# Replacement by Replacement: A Minibinder Against a NUDIX Hydrolase

The target is a NUDIX hydrolase from Pseudomonadota. All structures and effects described here are computed by a prediction model, and none has been confirmed by experiment.

Target: MQGVIETGQHSTAENGSPGDMDFVPGIRNTVRALIIKGDHVLLLEKSGAGDSLRYALPGGGQDLGETLEQALQRECLEEIGASVRLCELLHVADFFRVKEIEPPLKRHLVEFVFLCQLPDDYSPQNGHHPDKSQIRVVWMPLDKLGNLTFTPHYLPACITRFTNRVHQNHYLGEFNDDPSS
Starting binder: SRSAFERFAEAYTARNGDASPEEVVQAYFDAKGLDDAEALLKNGMTIERLLEIFFDDDDDDSEAIIEYFRRR

The two are predicted to dock like this:
């Protein structure tokens, strides 16, 4: 998808609105691991604004030449210090994230979530190359997911439906960054 | 510890002699599956702006690439 011109209508407003925003070139695939032990899910705990906390599934972007499995294994080694075994594909979504630069850009992600297993003796630990915002790896109770600041914001509901055995399509549709309140 | 870019650059220059900084960065972008960095740089984009667009945050690669360019 190209920029504003491809949407077919010129706005009289300046750029800076999410609806008129140009795209970062290219579509990026991301891959995430859903890892459940009993009634807990494995999450990355990260620093957010003003000493707040935010949470995410382990994972990240797919590099050229990698399969989705290879990318997820590389990210898990980097972030949680363990290889994972991919069990099944749960979801795919189109996610449009705002990149906060000047002028702002929209990044188009295709997000894959896999159900995964850890080695039996795994204990939560940071891997060898976590990003700068990562604080620790934690087991989080599933019933707390709805109370977390979660990135991306749409995943807690999808995880909850999966763990409650509520049907959902593998393709989840389109999601955008949080509404501007 | 060394960033992914620093590891890549060391290996690439060992195989490719006196590669220019632009050539090394282009090869890294090629390996990451990103758009052609050399064409964008030739058309006046700064290395800082290129990295701002294509890399998402304060990961070690952006700092390492900028430092690599500063050393020439």
């Amino acid at each position: 998808m190209q920029g504003v011109i491809e949407t077919g209508q010129h706005s009289t407003a300046e750029n800076g609105s999410p609806g008129d925003m140009d795209f970062v070139p290219g579509i990026r695939n991301t891959v995430r691991a859903l890892i459940i032990k009993g009634d807990h899910v494995l999450l990355l705990e990260k620093s957010g604004a003003g000493d707040s906390l935010r949470y995410a599934l382990p994972g990240g972007g797919q590099d050229l030449g990698e399969t989705l499995e290879q990318a997820l294994q590389r990210e898990c080694l980097e972030e949680i210090g363990a290889s994972v075994r991919l069990c099944e594909l749960l979801h795919v979504a189109d996610f449009f994230r705002v990149k906060e630069i000047e002028p702002p850009l929209k990044r188009h992600l295709v997000e894959f979530v896999f159900l995964c297993q850890l080695p039996d003796d795994y204990s939560p630990q940071n891997g060898h190359h976590p990003d700068k915002s990562q604080i620790r790896v934690v087991w989080m109770p599933l019933d707390k997911l709805g109370n977390l600041t979660f990135t991306p914001h749409y995943l807690p509901a999808c995880i909850t439906r999966f763990t409650n055995r509520v049907h959902q399509n593998h393709y989840l549709g389109e999601f955008n960054d949080d509404p501007s309140s | 510890s060394r960033s992914a870019f620093e590891r890549f650059a060391e290996a690439y220059t060992a195989r490719n002699g006196d590669a220019s900084p632009e050539e090394v960065v282009q090869a890294y972008f090629d390996a990451k599956g990103l758009d052609d960095a050399e064409a964008l740089l030739k058309n006046g984009m700064t290395i800082e702006r290129l990295l701002e667009i294509f890399f998402d945050d304060d990961d070690d690669d952006s700092e390492a690439i900028i430092e690599y360019f500063r050393r020439r």

## E52N and E63Q

The first mutant pairs E52N, in the binder's helix 4, with E63Q, in helix 5, and is expected to hurt binding. In the parent, E52 packs against the target's I101 while its backbone hydrogen-bonds to the target's K99. E63 only grazes the target's K132. The mutant no longer settles into a trustworthy position on the target. Both replacements trade a negative charge for a neutral amide, which probably suits a lysine-bearing surface less well, though the pair can't be separated. The parent stays as it was.

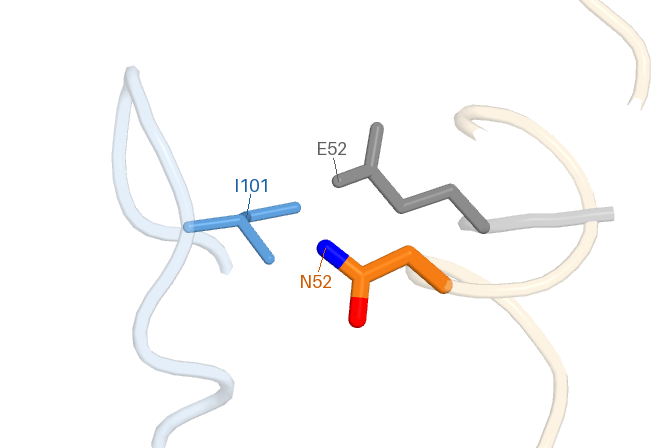
E52N in close-up, with the old side chain in gray, the new one in orange and the target's I101 in blue. Dashes in these pictures mark polar contacts in a single prediction; the text counts only contacts that most of the models share.

## D56Y and D60Y

Here two aspartates become tyrosines: D56Y in the loop after helix 4, and D60Y at the start of helix 5. The mutant is expected to reduce affinity. D56 forms salt bridges with the target's R97 and R107, whereas D60 lies at the fringe of H129 and K132. Tyrosine is bulky and carries no negative charge, so it can't replace those salt bridges, a likely part of the problem. The model has no reliable placement for this mutant, and the parent is kept.

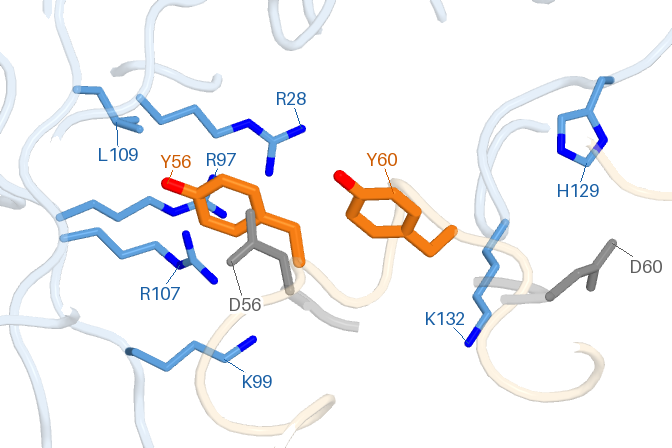
D56Y and D60Y in close-up, with target residues R28, R97, K99, R107, L109, H129 and K132.

## E52N and D60S

E52N returns, this time beside D60S, and the mutant is again expected to hurt. The parent's E52 still has its packing on I101 and its backbone hydrogen bond to K99, and D60 still has only slight contact with H129 and K132. Serine is small and polar but uncharged, so both replacements remove negative charge near target lysines, a plausible cost. With the mutant's pose uncertain, the contacts can't say which one matters more. Neither is carried forward.

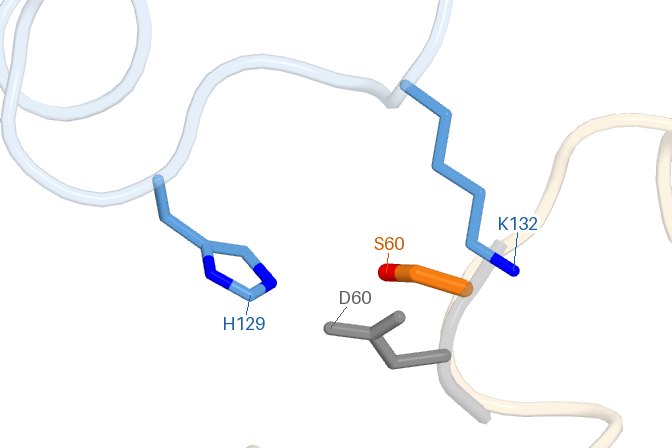
D60S in close-up, laid onto the earlier design's pose, with target residues H129 and K132.

## K32Y, D35S, D56R and E63P

Four replacements arrive together: K32Y in helix 2, D35S at the start of helix 3, D56R in the loop after helix 4, and E63P in helix 5. The mutant is expected to reduce affinity. In the parent, K32 packs against the target's D63 and forms a salt bridge with it, D56 pairs with R97 and R107, E63 skims K132, and D35 has no lasting contact. Tyrosine gives up the charge that pairs with D63, and D56R sets a positive charge near two arginines, so repulsion is a fair suspicion. The mutant has no dependable pose, so no single culprit emerges, and the parent remains.

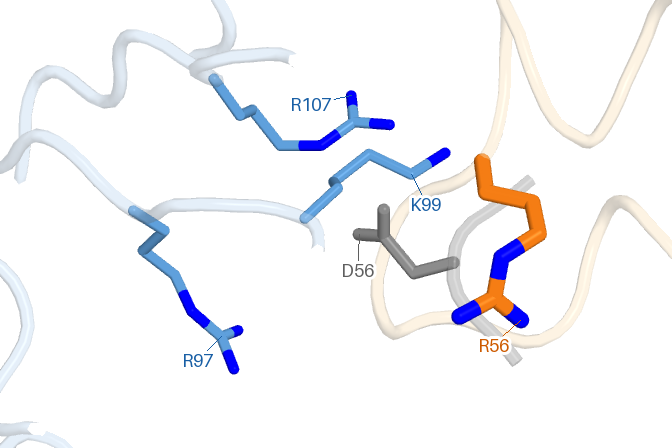
D56R in close-up, with target residues R97, K99 and R107.

## A31K and A39I

A31K sits in helix 2 and A39I in helix 3. Together they are expected to enhance affinity. A31 merely brushes the target's L64. K31 forms a salt bridge with the target's D63, and its backbone hydrogen-bonds to the backbone of L64. Position 39 has no steady target contact before or after. Elsewhere, the binder's D58 gains a hydrogen bond to the backbone of S133. Opposite charges meeting at D63 offer a sensible explanation, although A39I can't be ruled out as a contributor. Both replacements join the new parent.

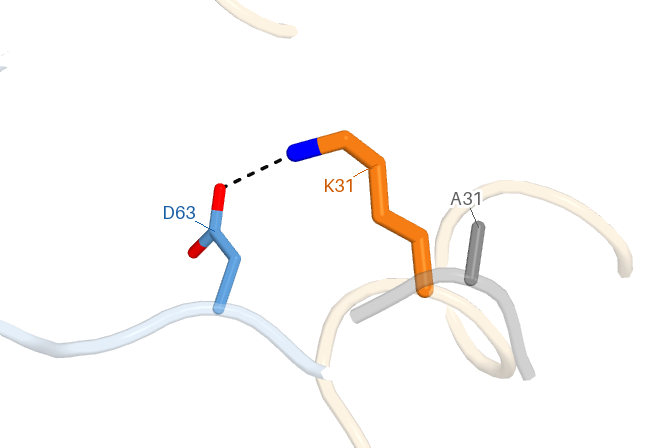
A31K in close-up, with the target's D63.

## S3Q and D58L

S3Q changes the binder's N-terminal loop, and D58L the loop between helices 4 and 5. This mutant is expected to hurt. S3 has only passing contact with H129, but D58 is busy: it forms salt bridges with the target's K46 and R54 and hydrogen-bonds to S133, despite lying close to the like-charged D131. Leucine can neither form salt bridges nor hydrogen-bond through its side chain, which probably accounts for much of the loss. The mutant's placement is unreliable, and the parent goes on unchanged.

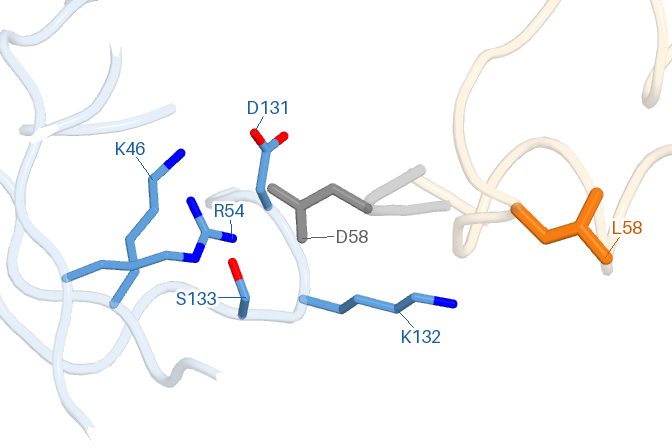
D58L in close-up, laid onto the earlier design's pose, with target residues K46, R54, D131, K132 and S133.

## I53L and F55V

I53L, in helix 4, comes with F55V, just beyond the helix's end. The mutant is expected to reduce affinity by a wide margin. I53 packs against the target's V24 and L105, and its backbone hydrogen-bonds to R107. The backbone of F55 does the same with K99. Both new side chains are still hydrophobic, so polarity isn't the issue. A change of shape at 53 and the loss of an aromatic ring at 55 may disturb the fit, but the model finds no firm pose in which to check this. The parent holds.

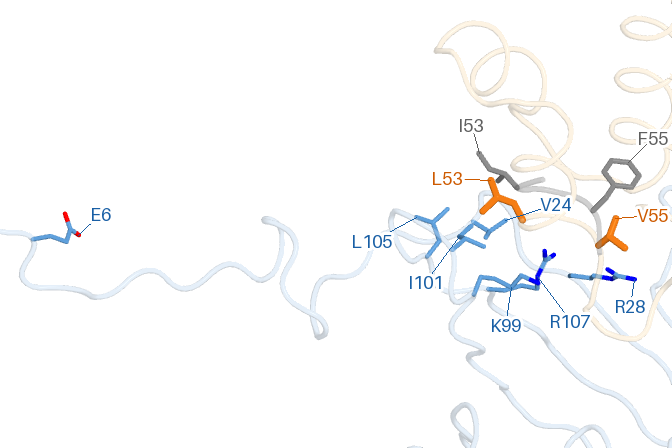
I53L and F55V in close-up, with target residues E6, V24, R28, K99, I101, L105 and R107.

## I53L and D59E

I53L is tried again, now with D59E in the loop before helix 5, and the mutant is expected to hurt badly. I53 has the same packing on V24 and L105 as before. D59 sits near the target's D131, a meeting of like charges that glutamate would not relieve. Since I53L is common to two large predicted losses, it looks suspect: leucine branches differently from isoleucine and may fit this pocket poorly. It has never been tested alone, however, and the pose is again unclear. Nothing is carried forward.

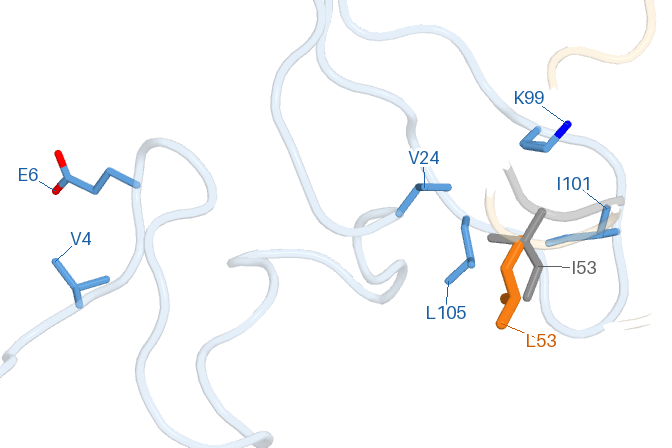
I53L in close-up, with target residues V4, E6, V24, K99, I101 and L105.

## D36Q and L40D

Both replacements fall in helix 3, and together they are expected to leave affinity about where it was. Neither D36 nor L40 has steady target contact in the parent. Q36 packs against the target's P25, while D40 still touches nothing. Farther away, the binder's E63 gains a salt bridge with K132, but D58 loses its salt bridge with K46, its packing on D131 and its hydrogen bond to the backbone of S133. These gains and losses may simply offset one another. The parent is retained, with D36 and L40.

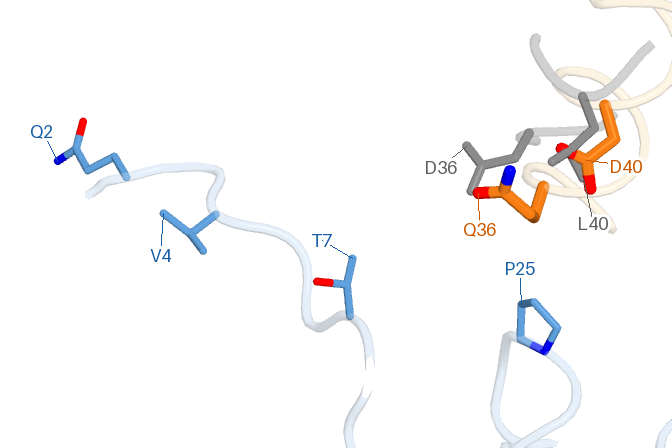
D36Q and L40D in close-up, with target residues Q2, V4, T7 and P25.

## K31N and D57W

K31N alters the lysine introduced earlier in helix 2, and D57W alters the loop after helix 4. The mutant is expected to reduce affinity. K31 has its salt bridge with D63 and its backbone hydrogen bond with L64, while the backbone of D57 hydrogen-bonds to K132. Asparagine is neutral and can't form the salt bridge, a likely share of the loss. Tryptophan is far larger than aspartate and could also disturb the loop. The mutant lacks a credible pose, so K31 and D57 both stay in the parent.

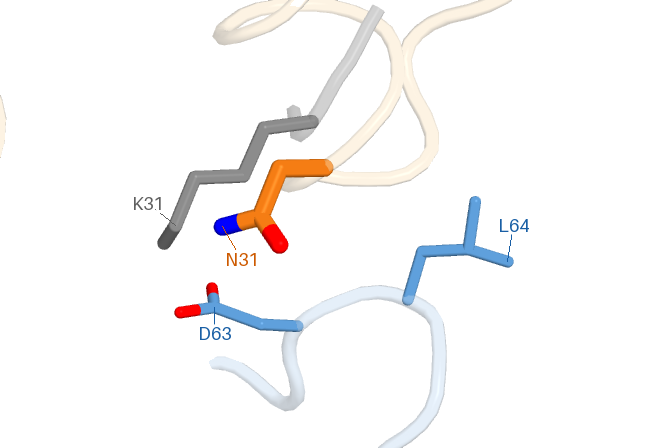
K31N in close-up, with target residues D63 and L64.

## L34F and D36Q

L34F, in the loop between helices 2 and 3, joins a second try of D36Q. This mutant is expected to help. L34 hardly meets the target's R28, whereas F34 packs against it, and Q36 again packs on P25. Nearby, the backbone of K32 gains a hydrogen bond to R28, and D35 gains packing on P25 and G26. A flat aromatic ring often stacks well on arginine, which may be what helps here, though D36Q shares any credit. Both replacements enter the new parent.

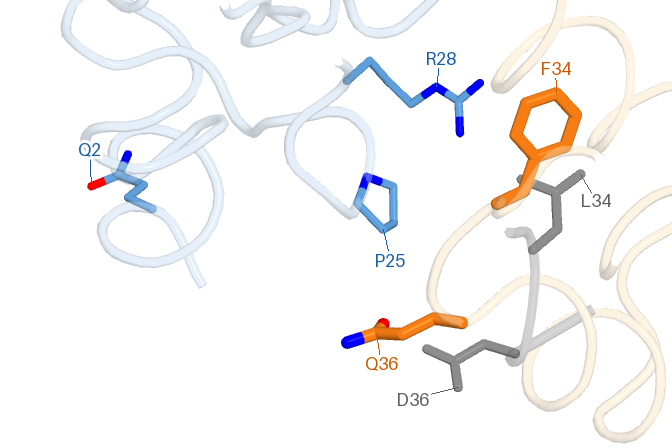
D36Q and L34F in close-up, with target residues Q2, P25 and R28.

## D30R and D60P

D30R is in helix 2 and D60P at the start of helix 5, and the pair is expected to enhance affinity. Residue 30 barely meets L64 before or after. D60 hydrogen-bonds to H129 and packs on K132, while P60 packs on H129. The backbone of A4 and the side chain of D61 both gain hydrogen bonds to H129, but D35 loses its packing on P25 and G26, D56 loses a salt bridge with K99, and K32 now sits near the like-charged R28. This mixed ledger doesn't clearly explain the gain. Both replacements are kept in the new parent.

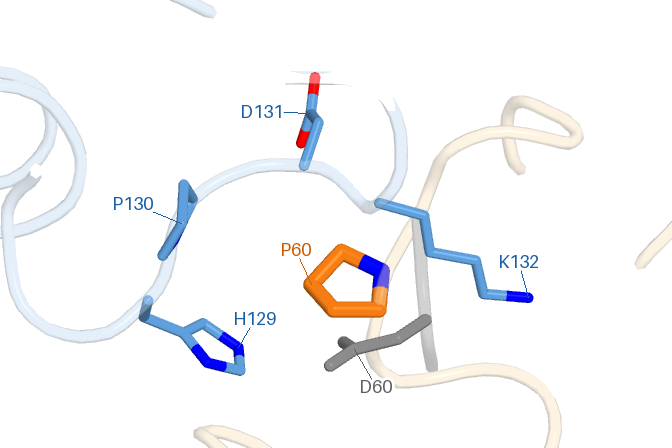
D60P in close-up, with target residues H129, P130, D131 and K132.

## R7D, P21A, D35G and E63D

This mutant changes R7D in helix 1, P21A in helix 2, D35G in helix 3 and E63D in helix 5, and it is expected to help. R7 only grazes H128, but D7 hydrogen-bonds to H129. E63 lies at the edge of K132, and D63 of the binder forms a salt bridge with it. Positions 21 and 35 have no steady contact in either design. Some contacts with H129, from A4, P60 and D61, disappear. The new acid–lysine pairing is a reasonable source of the gain, but four changes share it. All four are carried into the new parent.

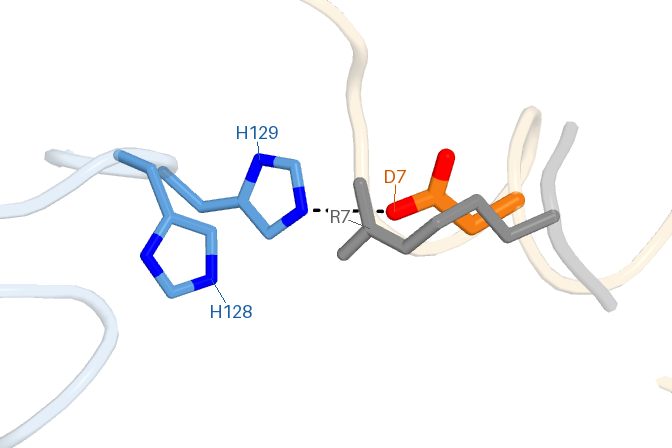
R7D in close-up, with target residues H128 and H129.

## F34S and F54Y

F34S removes the aromatic ring introduced earlier in the loop, while F54Y adds a hydroxyl in helix 4. The mutant is expected to hurt. F34 packs on R28, and S34 has no steady contact at all. Y54 keeps what F54 has: packing on V24 and P25, and a backbone hydrogen bond to R107. Losing the ring over R28 is therefore the likelier cause, although the added hydroxyl could also carry a cost. The parent keeps both phenylalanines.

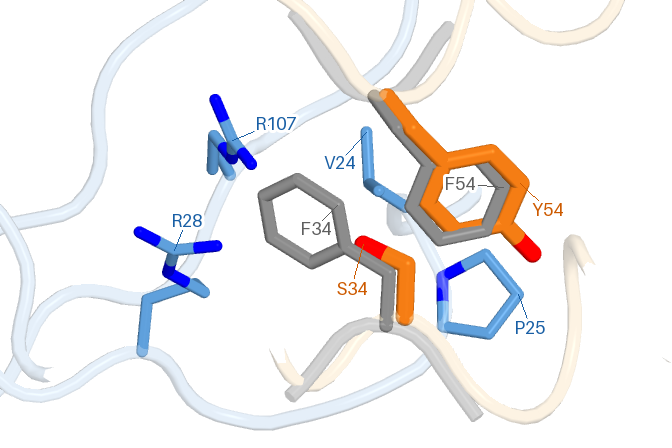
F54Y and F34S in close-up, with target residues V24, P25, R28 and R107.

## L40D and F69Y

L40D reappears in helix 3, now with F69Y in helix 5. Affinity is expected to stay about the same. Neither position has steady target contact in the parent or the mutant, which fits the flat result. The parent is left as it is.

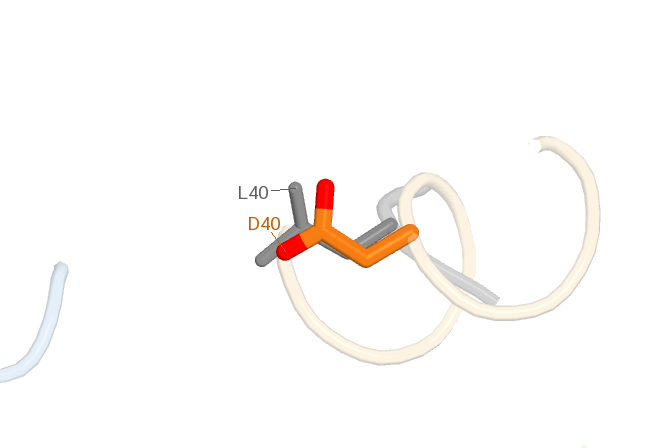
L40D in close-up, with no target residue near enough to be drawn.

## The overall best

The best design is the mutant that added R7D, P21A, D35G and E63D. It also carries A31K, A39I, L34F, D36Q, D30R and D60P, and it is expected to bind far better than the starting binder.

Final binder: SRSAFEDFAEAYTARNGDASAEEVVQAYFRKKGFGQAEILLKNGMTIERLLEIFFDDDDPDSDAIIEYFRRR

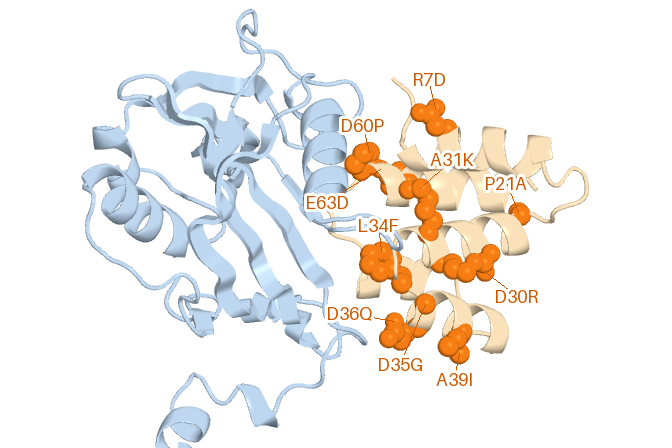
The whole final complex, with the target in pale blue, the binder in pale orange and the side chains that differ from the start as orange spheres.

## What this target wants from a binder

The predictions favor charge matched to charge. Near the target's D63, they favor lysine at binder positions 31 and 32. Facing the basic residues K46, R54, R97 and K132, they favor acids at 56, 58 and 63. Every mutant that lost one of these charges is expected to be worse, though always alongside other changes.

They also favor a snug hydrophobic patch. Isoleucine at 53 and phenylalanine at 54 pack against V24, with L105 or P25 beside it, and an aromatic ring at 34 covers R28. E52 is best left alone, since both mutants with E52N are expected to lose affinity.

What to avoid is neutral or positive side chains at 56, leucine at 58, and even the modest step from isoleucine to leucine at 53. Position 60 is less clear: proline appears in a better mutant, tyrosine and serine in worse ones, always with partners. Position 40 seems tolerant, as aspartate there twice comes with little predicted change.